# Nanobody mutations at a helix and strand surface of a DUF1659 protein

The site on this DUF1659 domain-containing protein from Bacillaceae poses a mixed chemical problem. A helix bearing alanine and leucine side chains lies beside strands and loops with charged groups and exposed backbone, so a binder must cover nonpolar surface while finding partners for the polar atoms it buries. All structures and outcomes here are computed, and are presumably fair estimates, but none is a measurement.

Target sequence: MAETLLKESRLKLIFDNGVDGDGKQLFKSKTFSNIRLDSTPDELQSAAQAIASLSQKALYGVERNDSSDIQA

Starting nanobody: QVQLVESGGGLVQAGGSLRLSCAASGFTSDNYVTGWYRQAPGKQRELVAAIDSSGFWAYGDSVKGRFTISRGNAKNTVYLQMNSLSVEDTAVYYCARSKEYSGDRPPPGHKLYWGQGTQVTVSS

Residues are numbered sequentially along each chain, without an antibody numbering scheme. All mutations are in the binder, and each variant is made from, and compared with, the best design so far.

1. Tyrosine 101 to phenylalanine, in CDR3, is predicted to be neutral. Tyr101 rests against target Gln49 and Ser53, whereas Phe101 keeps only Ser53, and binder Trp57 also loses contact with target Ile35. The hydroxyl appears to add little, and the starting design is retained.

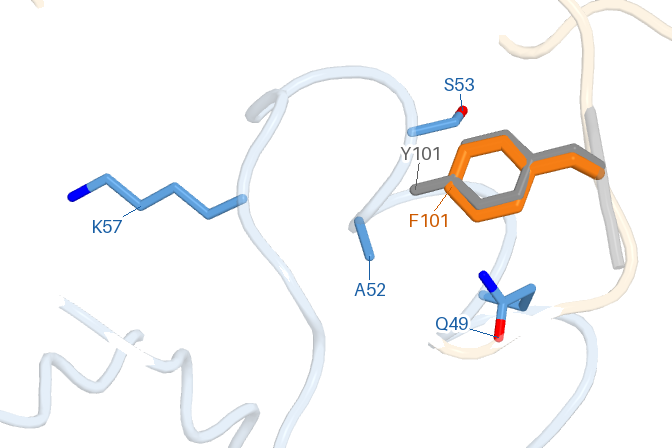
Tyrosine 101 to phenylalanine near target Gln49 and Ser53, with the old side chain gray, the new one orange and target residues blue. Each close-up shows one of several predicted models, with close polar atoms joined by dashes; some don't hold up in repeat predictions, and the text doesn't count them.

2. With valine 33 to serine, in CDR1, the modelled interface deteriorates. Val33 covers Ala50 and Leu54 on the target helix, and the serine variant cannot be placed reliably. A smaller, polar side chain probably makes a poor cover for this nonpolar patch, so valine stays.

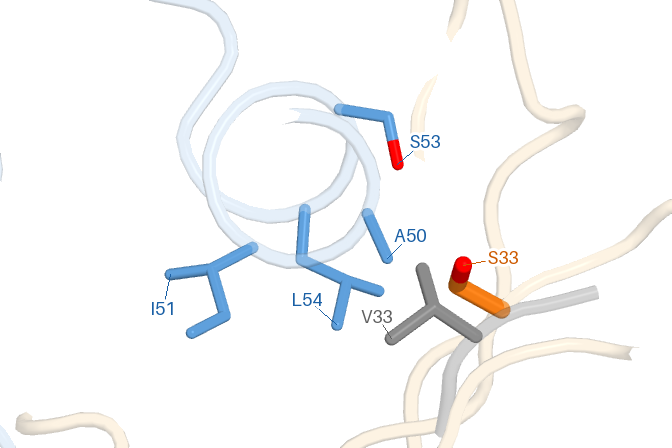
Valine 33 to serine, with target Ala50, Ile51, Ser53 and Leu54.

3. Phenylalanine 56 to lysine, in CDR2, is predicted to be deleterious and is not kept. The ring lies among target Ile35, Ser39, Leu44 and Ala47. No dependable arrangement emerges for lysine, but burying a charge in these largely hydrophobic surroundings would plausibly be costly.

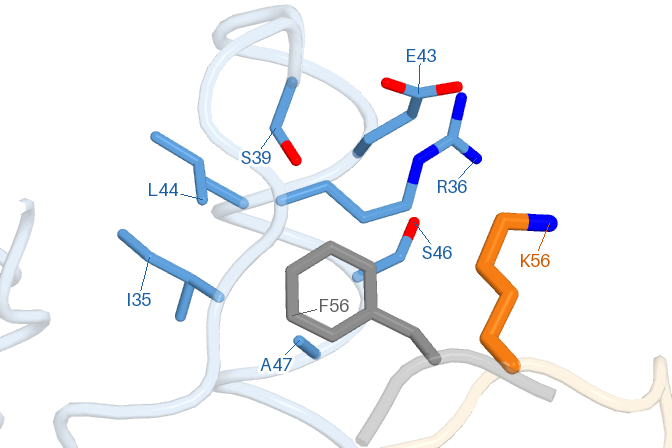
Phenylalanine 56 to lysine, with target Ile35, Ser39, Leu44 and Ala47.

4. Changing tryptophan 57 to phenylalanine, in CDR2, leaves the modelled interface about as good as before. Trp57 touches target Asn34, Ile35 and Arg36, while the smaller ring makes no consistent contact. Those contacts therefore seem dispensable, although the mutation is not adopted.

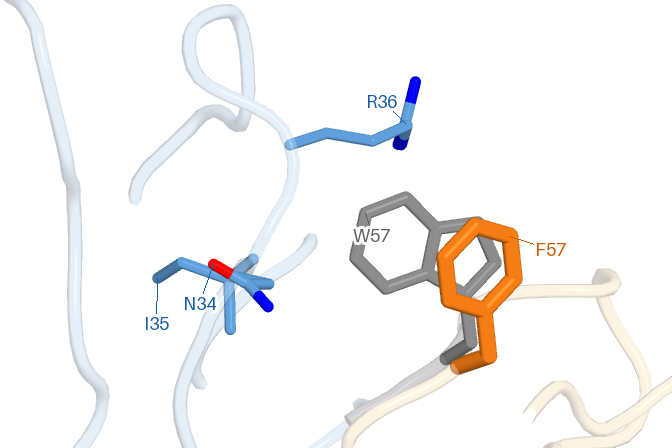
Tryptophan 57 to phenylalanine, beside target Asn34, Ile35 and Arg36.

5. Glutamate 100 to serine, in CDR3, is predicted to be deleterious. Glu100 lies against target Ala50, and the variant's placement is uncertain. Serine may be too short to cover the helix, but this modest contact, with no salt bridge, does not fully explain the result. Glutamate stays.

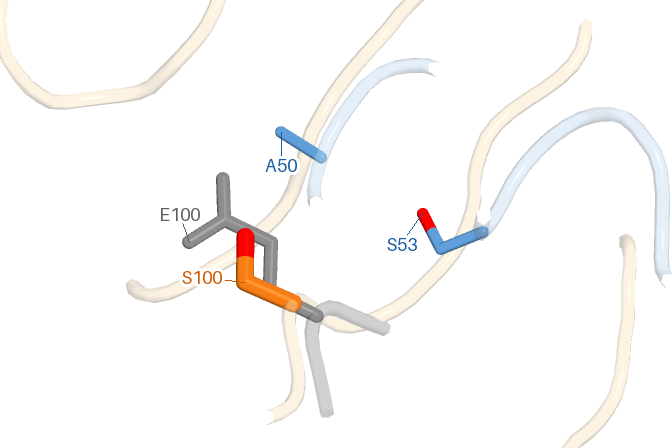
Glutamate 100 to serine, near target Ala50 and Ser53.

6. With tyrosine 59 to glutamate, in CDR2, the modelled interface improves. Both residues pair backbone to backbone with target Ser33, and glutamate adds a hydrogen bond to target Asn34, suggesting that a carboxylate suits this polar loop. Binder Tyr101 also gains a backbone hydrogen bond to target Gln49, while binder Trp57 loses target Asn34 and Ile35. This becomes the best design so far.

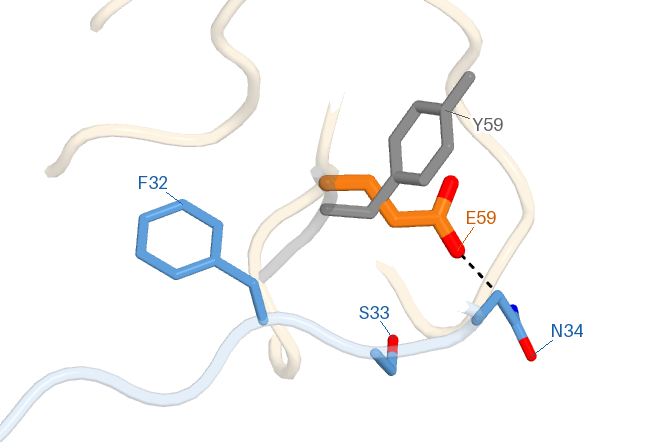
Tyrosine 59 to glutamate, with target Phe32, Ser33 and Asn34.

7. Phenylalanine 56 to isoleucine is predicted to be strongly deleterious. The ring now contacts target Ile35, Arg36, Ser39, Glu43, Leu44 and Ala47, and the variant has no reliable fit. Because isoleucine is also hydrophobic, the size and flat shape of phenylalanine probably matter. Phe56 is retained.

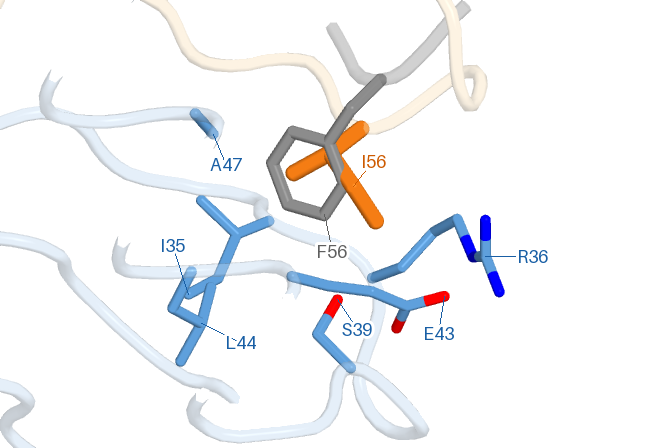
Phenylalanine 56 to isoleucine, among target Ile35, Arg36, Leu44 and Ala47.

8. For lysine 111 to asparagine, in CDR3, the predicted effect is neutral. Lys111 only grazes target Gln56, and asparagine finds no lasting partner. The positive charge seems unimportant at this peripheral position, and the best design so far is unchanged.

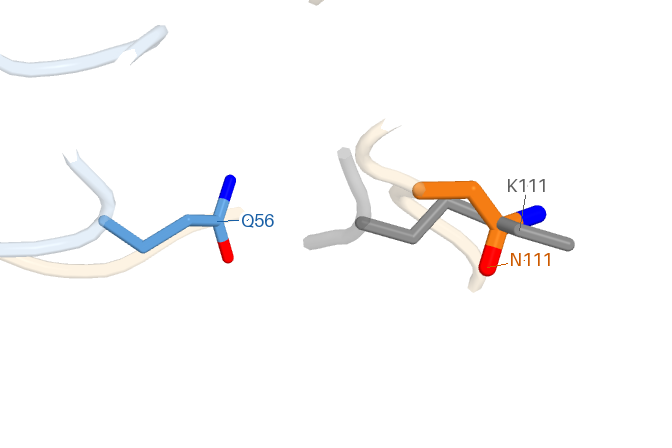
Lysine 111 to asparagine, near target Gln56.

9. When phenylalanine 56 to tyrosine, alanine 58 to serine and tyrosine 101 to glutamate are combined, the modelled interface deteriorates sharply. Beforehand, binder Phe56 sits between target Ile35 and the helix, binder Ala58 meets target Phe32, and binder Tyr101 contacts target Gln49 and Ser53. The variant cannot be positioned with confidence and is dropped. Each mutation adds polarity at a packing contact, which may be costly, but their effects cannot be separated.

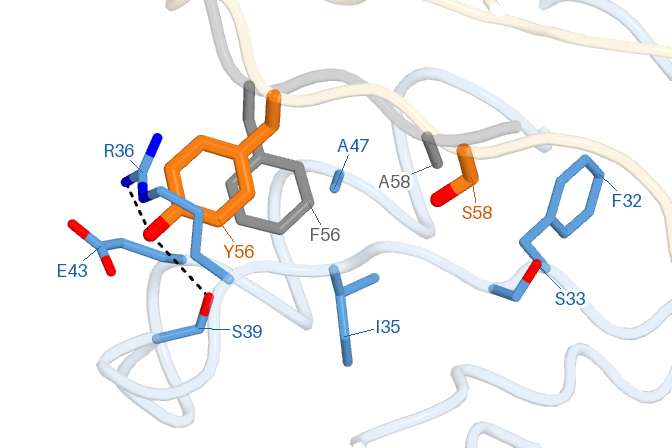
Phenylalanine 56 to tyrosine and alanine 58 to serine, with target Phe32, Ile35 and Ala47.

10. Glycine 35 to aspartate, glycine 103 to glutamate and histidine 110 to asparagine are together predicted to be strongly deleterious. In CDR1, Gly35 brushes target Leu54. In CDR3, the Gly103 backbone hydrogen bonds to target Gln49, and His110 to the backbone of target Ser53. No trustworthy complex results, and none of the mutations is kept. Acidic side chains may not fit where the glycines sit, though no single cause is isolated.

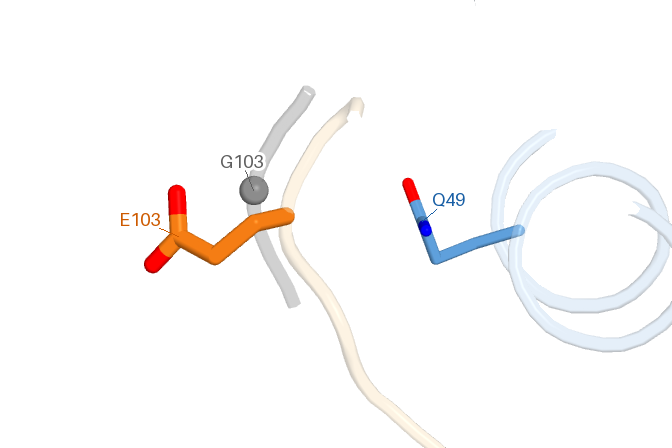
Glycine 103 to glutamate near target Gln49, with the variant overlaid on the earlier design's pose.

11. Histidine 110 to alanine is predicted to be neutral. The hydrogen bond to the backbone of target Ser53 disappears, and alanine only skims target Gln56. The backbone of binder Tyr101 gains a bond to that same serine, which may compensate. His110 stays but appears replaceable.

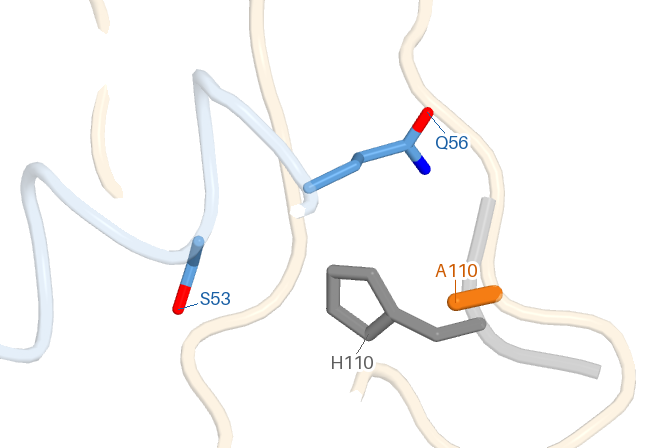
Histidine 110 to alanine, with target Ser53 and Gln56.

12. On changing glycine 35 to valine, the modelled interface deteriorates severely. Gly35 makes only marginal contact with target Leu54, yet the valine variant has no dependable orientation. Glycine, which is retained, may leave room for that leucine or preserve the local binder fold. A residue with little contact can still be hard to replace.

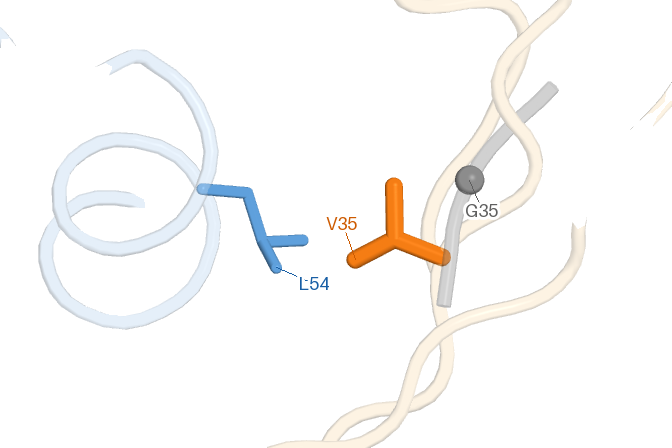
Glycine 35 to valine, beside target Leu54.

13. Aspartate 52 to valine, in CDR2, is predicted to be beneficial. Asp52 scarcely reaches target Ser46, Ala47 and Ala50, whereas valine settles against target Ala50 and Ile51. Replacing a charge with hydrocarbon probably suits this nonpolar helix face. Binder Tyr101 gains a backbone hydrogen bond to target Ser53, although binder Tyr37 loses its bond to the target Leu54 backbone and binder Phe56 loses target Arg36 and Ser39. Val52 is carried forward with Glu59.

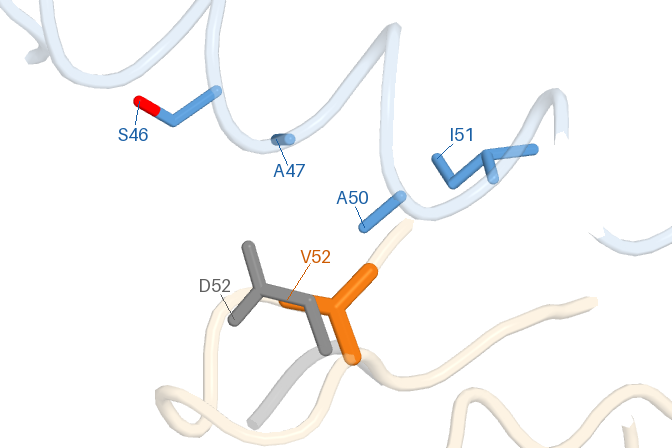
Aspartate 52 to valine, with target Ser46, Ala47, Ala50 and Ile51.

14. Tyrosine 101 to phenylalanine, now alongside Val52 and Glu59, is predicted to be neutral. Either residue leans on target Ser53 and hydrogen bonds to it through the binder backbone. Neither interaction needs the hydroxyl, which is consistent with variant 1. Tyrosine remains.

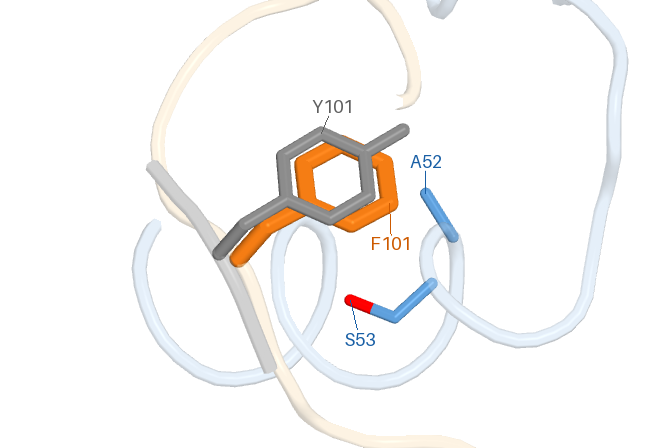
Tyrosine 101 to phenylalanine, near target Ala52 and Ser53.

15. Combining glutamate 59 to tyrosine, serine 98 to alanine and aspartate 104 to tyrosine has a neutral predicted effect. Tyr59 keeps the backbone pairing with target Ser33 but lacks the bond to target Asn34. In CDR3, Ala98 gives up serine's hydrogen bond to the target Ser53 backbone and rests on target Ser53 and Leu54. Asp104 only brushes target Ala58, whereas Tyr104 lies against target Gln45, Gln49, Leu59 and Tyr60, hydrogen bonding to Gln45 and pairing backbones with Leu59. Reversing the favorable mutation at position 59 may offset a gain in CDR3. The variant is not adopted.

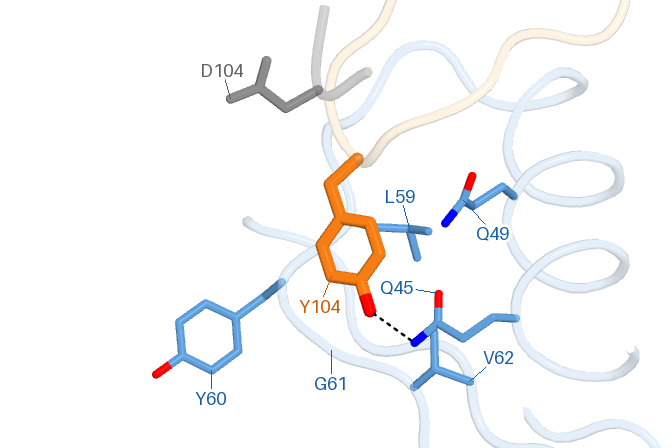
Aspartate 104 to tyrosine, with target Gln45, Gln49, Leu59 and Tyr60.

16. With tryptophan 57 to isoleucine, serine 98 to alanine and aspartate 104 to tyrosine, the modelled interface improves. Ile57 lightly touches target Ile35, where tryptophan has no persistent contact, and Ala98 and Tyr104 repeat their contacts from variant 15. In the binder framework, Tyr37 regains its bond to the target Leu54 backbone and Glu46 forms a salt bridge with target Lys30. Contact with target Ile51 passes from binder Val52 to binder Ala58, and binder Glu59 loses its bond to target Asn34.
The broad packing of Tyr104 plausibly contributes, but no mutation is isolated, and the advantage over variant 15 could arise at position 57, position 59 or both. All three mutations enter the best design so far.

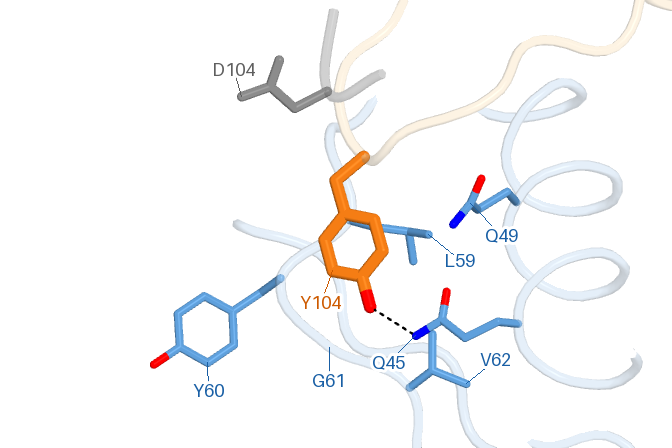
Aspartate 104 to tyrosine, among target Gln45, Gln49, Leu59 and Tyr60.

17. Serine 102 to glycine, in CDR3, is predicted to be neutral. Both residues make only glancing contact with target Gln49, so the serine side chain seems to contribute little. The mutation is not carried forward.

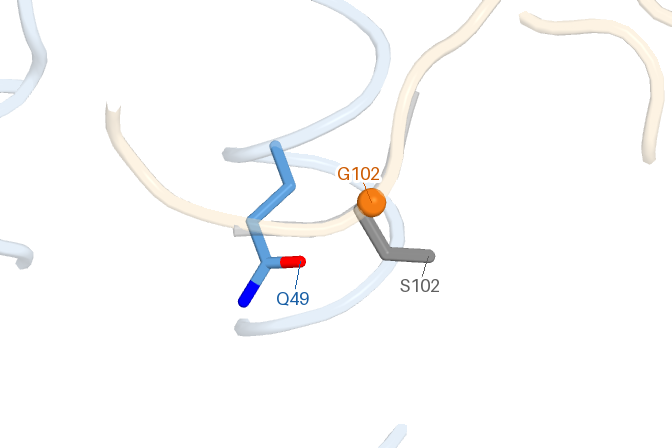
Serine 102 to glycine, near target Gln49.

18. With valine 33 to tryptophan, serine 102 to leucine and leucine 112 to valine, the modelled interface deteriorates greatly. The binder shifts, and position 33 moves from target Ala50 and Leu54 to target Gln49, Ala50 and Ser53. Leu102 grazes target Gln45 instead of Gln49, while Val112 loses leucine's contact with target Leu54 and just reaches target Ser53. Binder Tyr37 changes hydrogen bond partners, and binder Glu46 and Leu47 lose their bonds to target Lys30. The bulky tryptophan may force the shift, but the other mutations could contribute. None is kept.

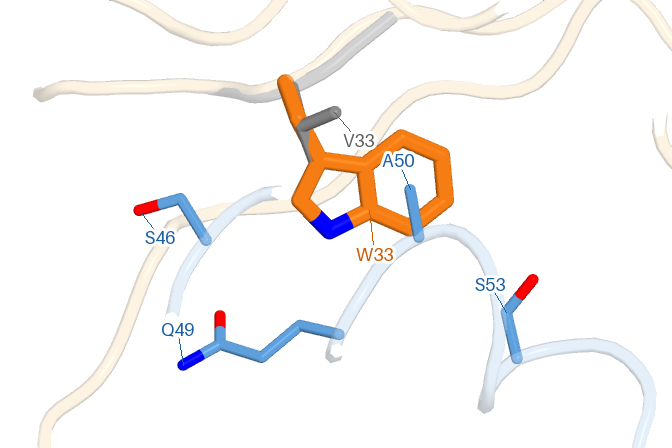
Valine 33 to tryptophan near target Gln49, Ala50 and Ser53, with the old binder overlaid on the new pose.

The best design overall is variant 16, whose modelled interface is confidently predicted and far better than that of the starting nanobody. It carries aspartate 52 to valine, tryptophan 57 to isoleucine, tyrosine 59 to glutamate, serine 98 to alanine and aspartate 104 to tyrosine.

Final nanobody: QVQLVESGGGLVQAGGSLRLSCAASGFTSDNYVTGWYRQAPGKQRELVAAIVSSGFIAEGDSVKGRFTISRGNAKNTVYLQMNSLSVEDTAVYYCARAKEYSGYRPPPGHKLYWGQGTQVTVSS

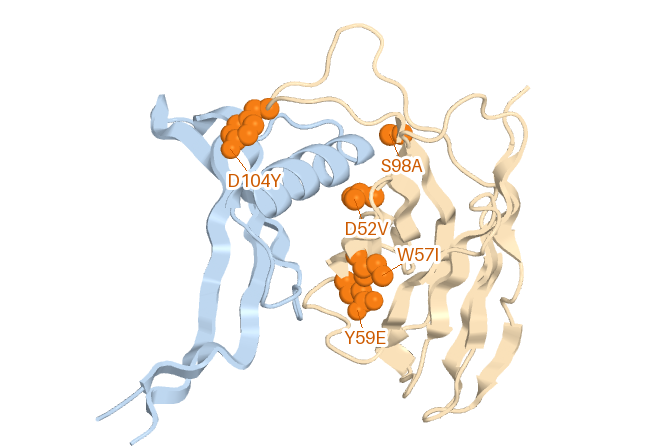
The whole final complex, with the target pale blue, the binder pale orange and side chains that differ from the start as orange spheres.

The predictions favor a binder that covers the target helix around Ala50, Ile51 and Leu54 with small or medium nonpolar side chains, here binder Val33, Val52, Ala58, Ala98 and Leu112. They favor phenylalanine at binder position 56, against target Ile35, Leu44 and Ala47, along with glycine at 35 and glutamate over serine at 100. Tyrosine at 104 extends the interface to target Gln45, Leu59 and Tyr60, although its support comes only from combined mutations.

Around this core, the favored design makes polar contacts. Binder Leu47, Glu59 and Asp61 use their backbones to hydrogen bond to target Lys30, Ser33 and Thr31, respectively, and binder Glu46 and Asp61 form salt bridges with target Lys30 and Arg10. Glutamate is preferred to tyrosine at 59, even though its bond to target Asn34 does not persist.

Binder positions 57, 101, 102, 110 and 111 tolerate the single mutations tried. The predictions argue against serine at 33, valine at 35, aspartate at 52, and lysine or isoleucine at 56, and, less specifically, against combinations that add polarity or bulk where the binder already fits closely.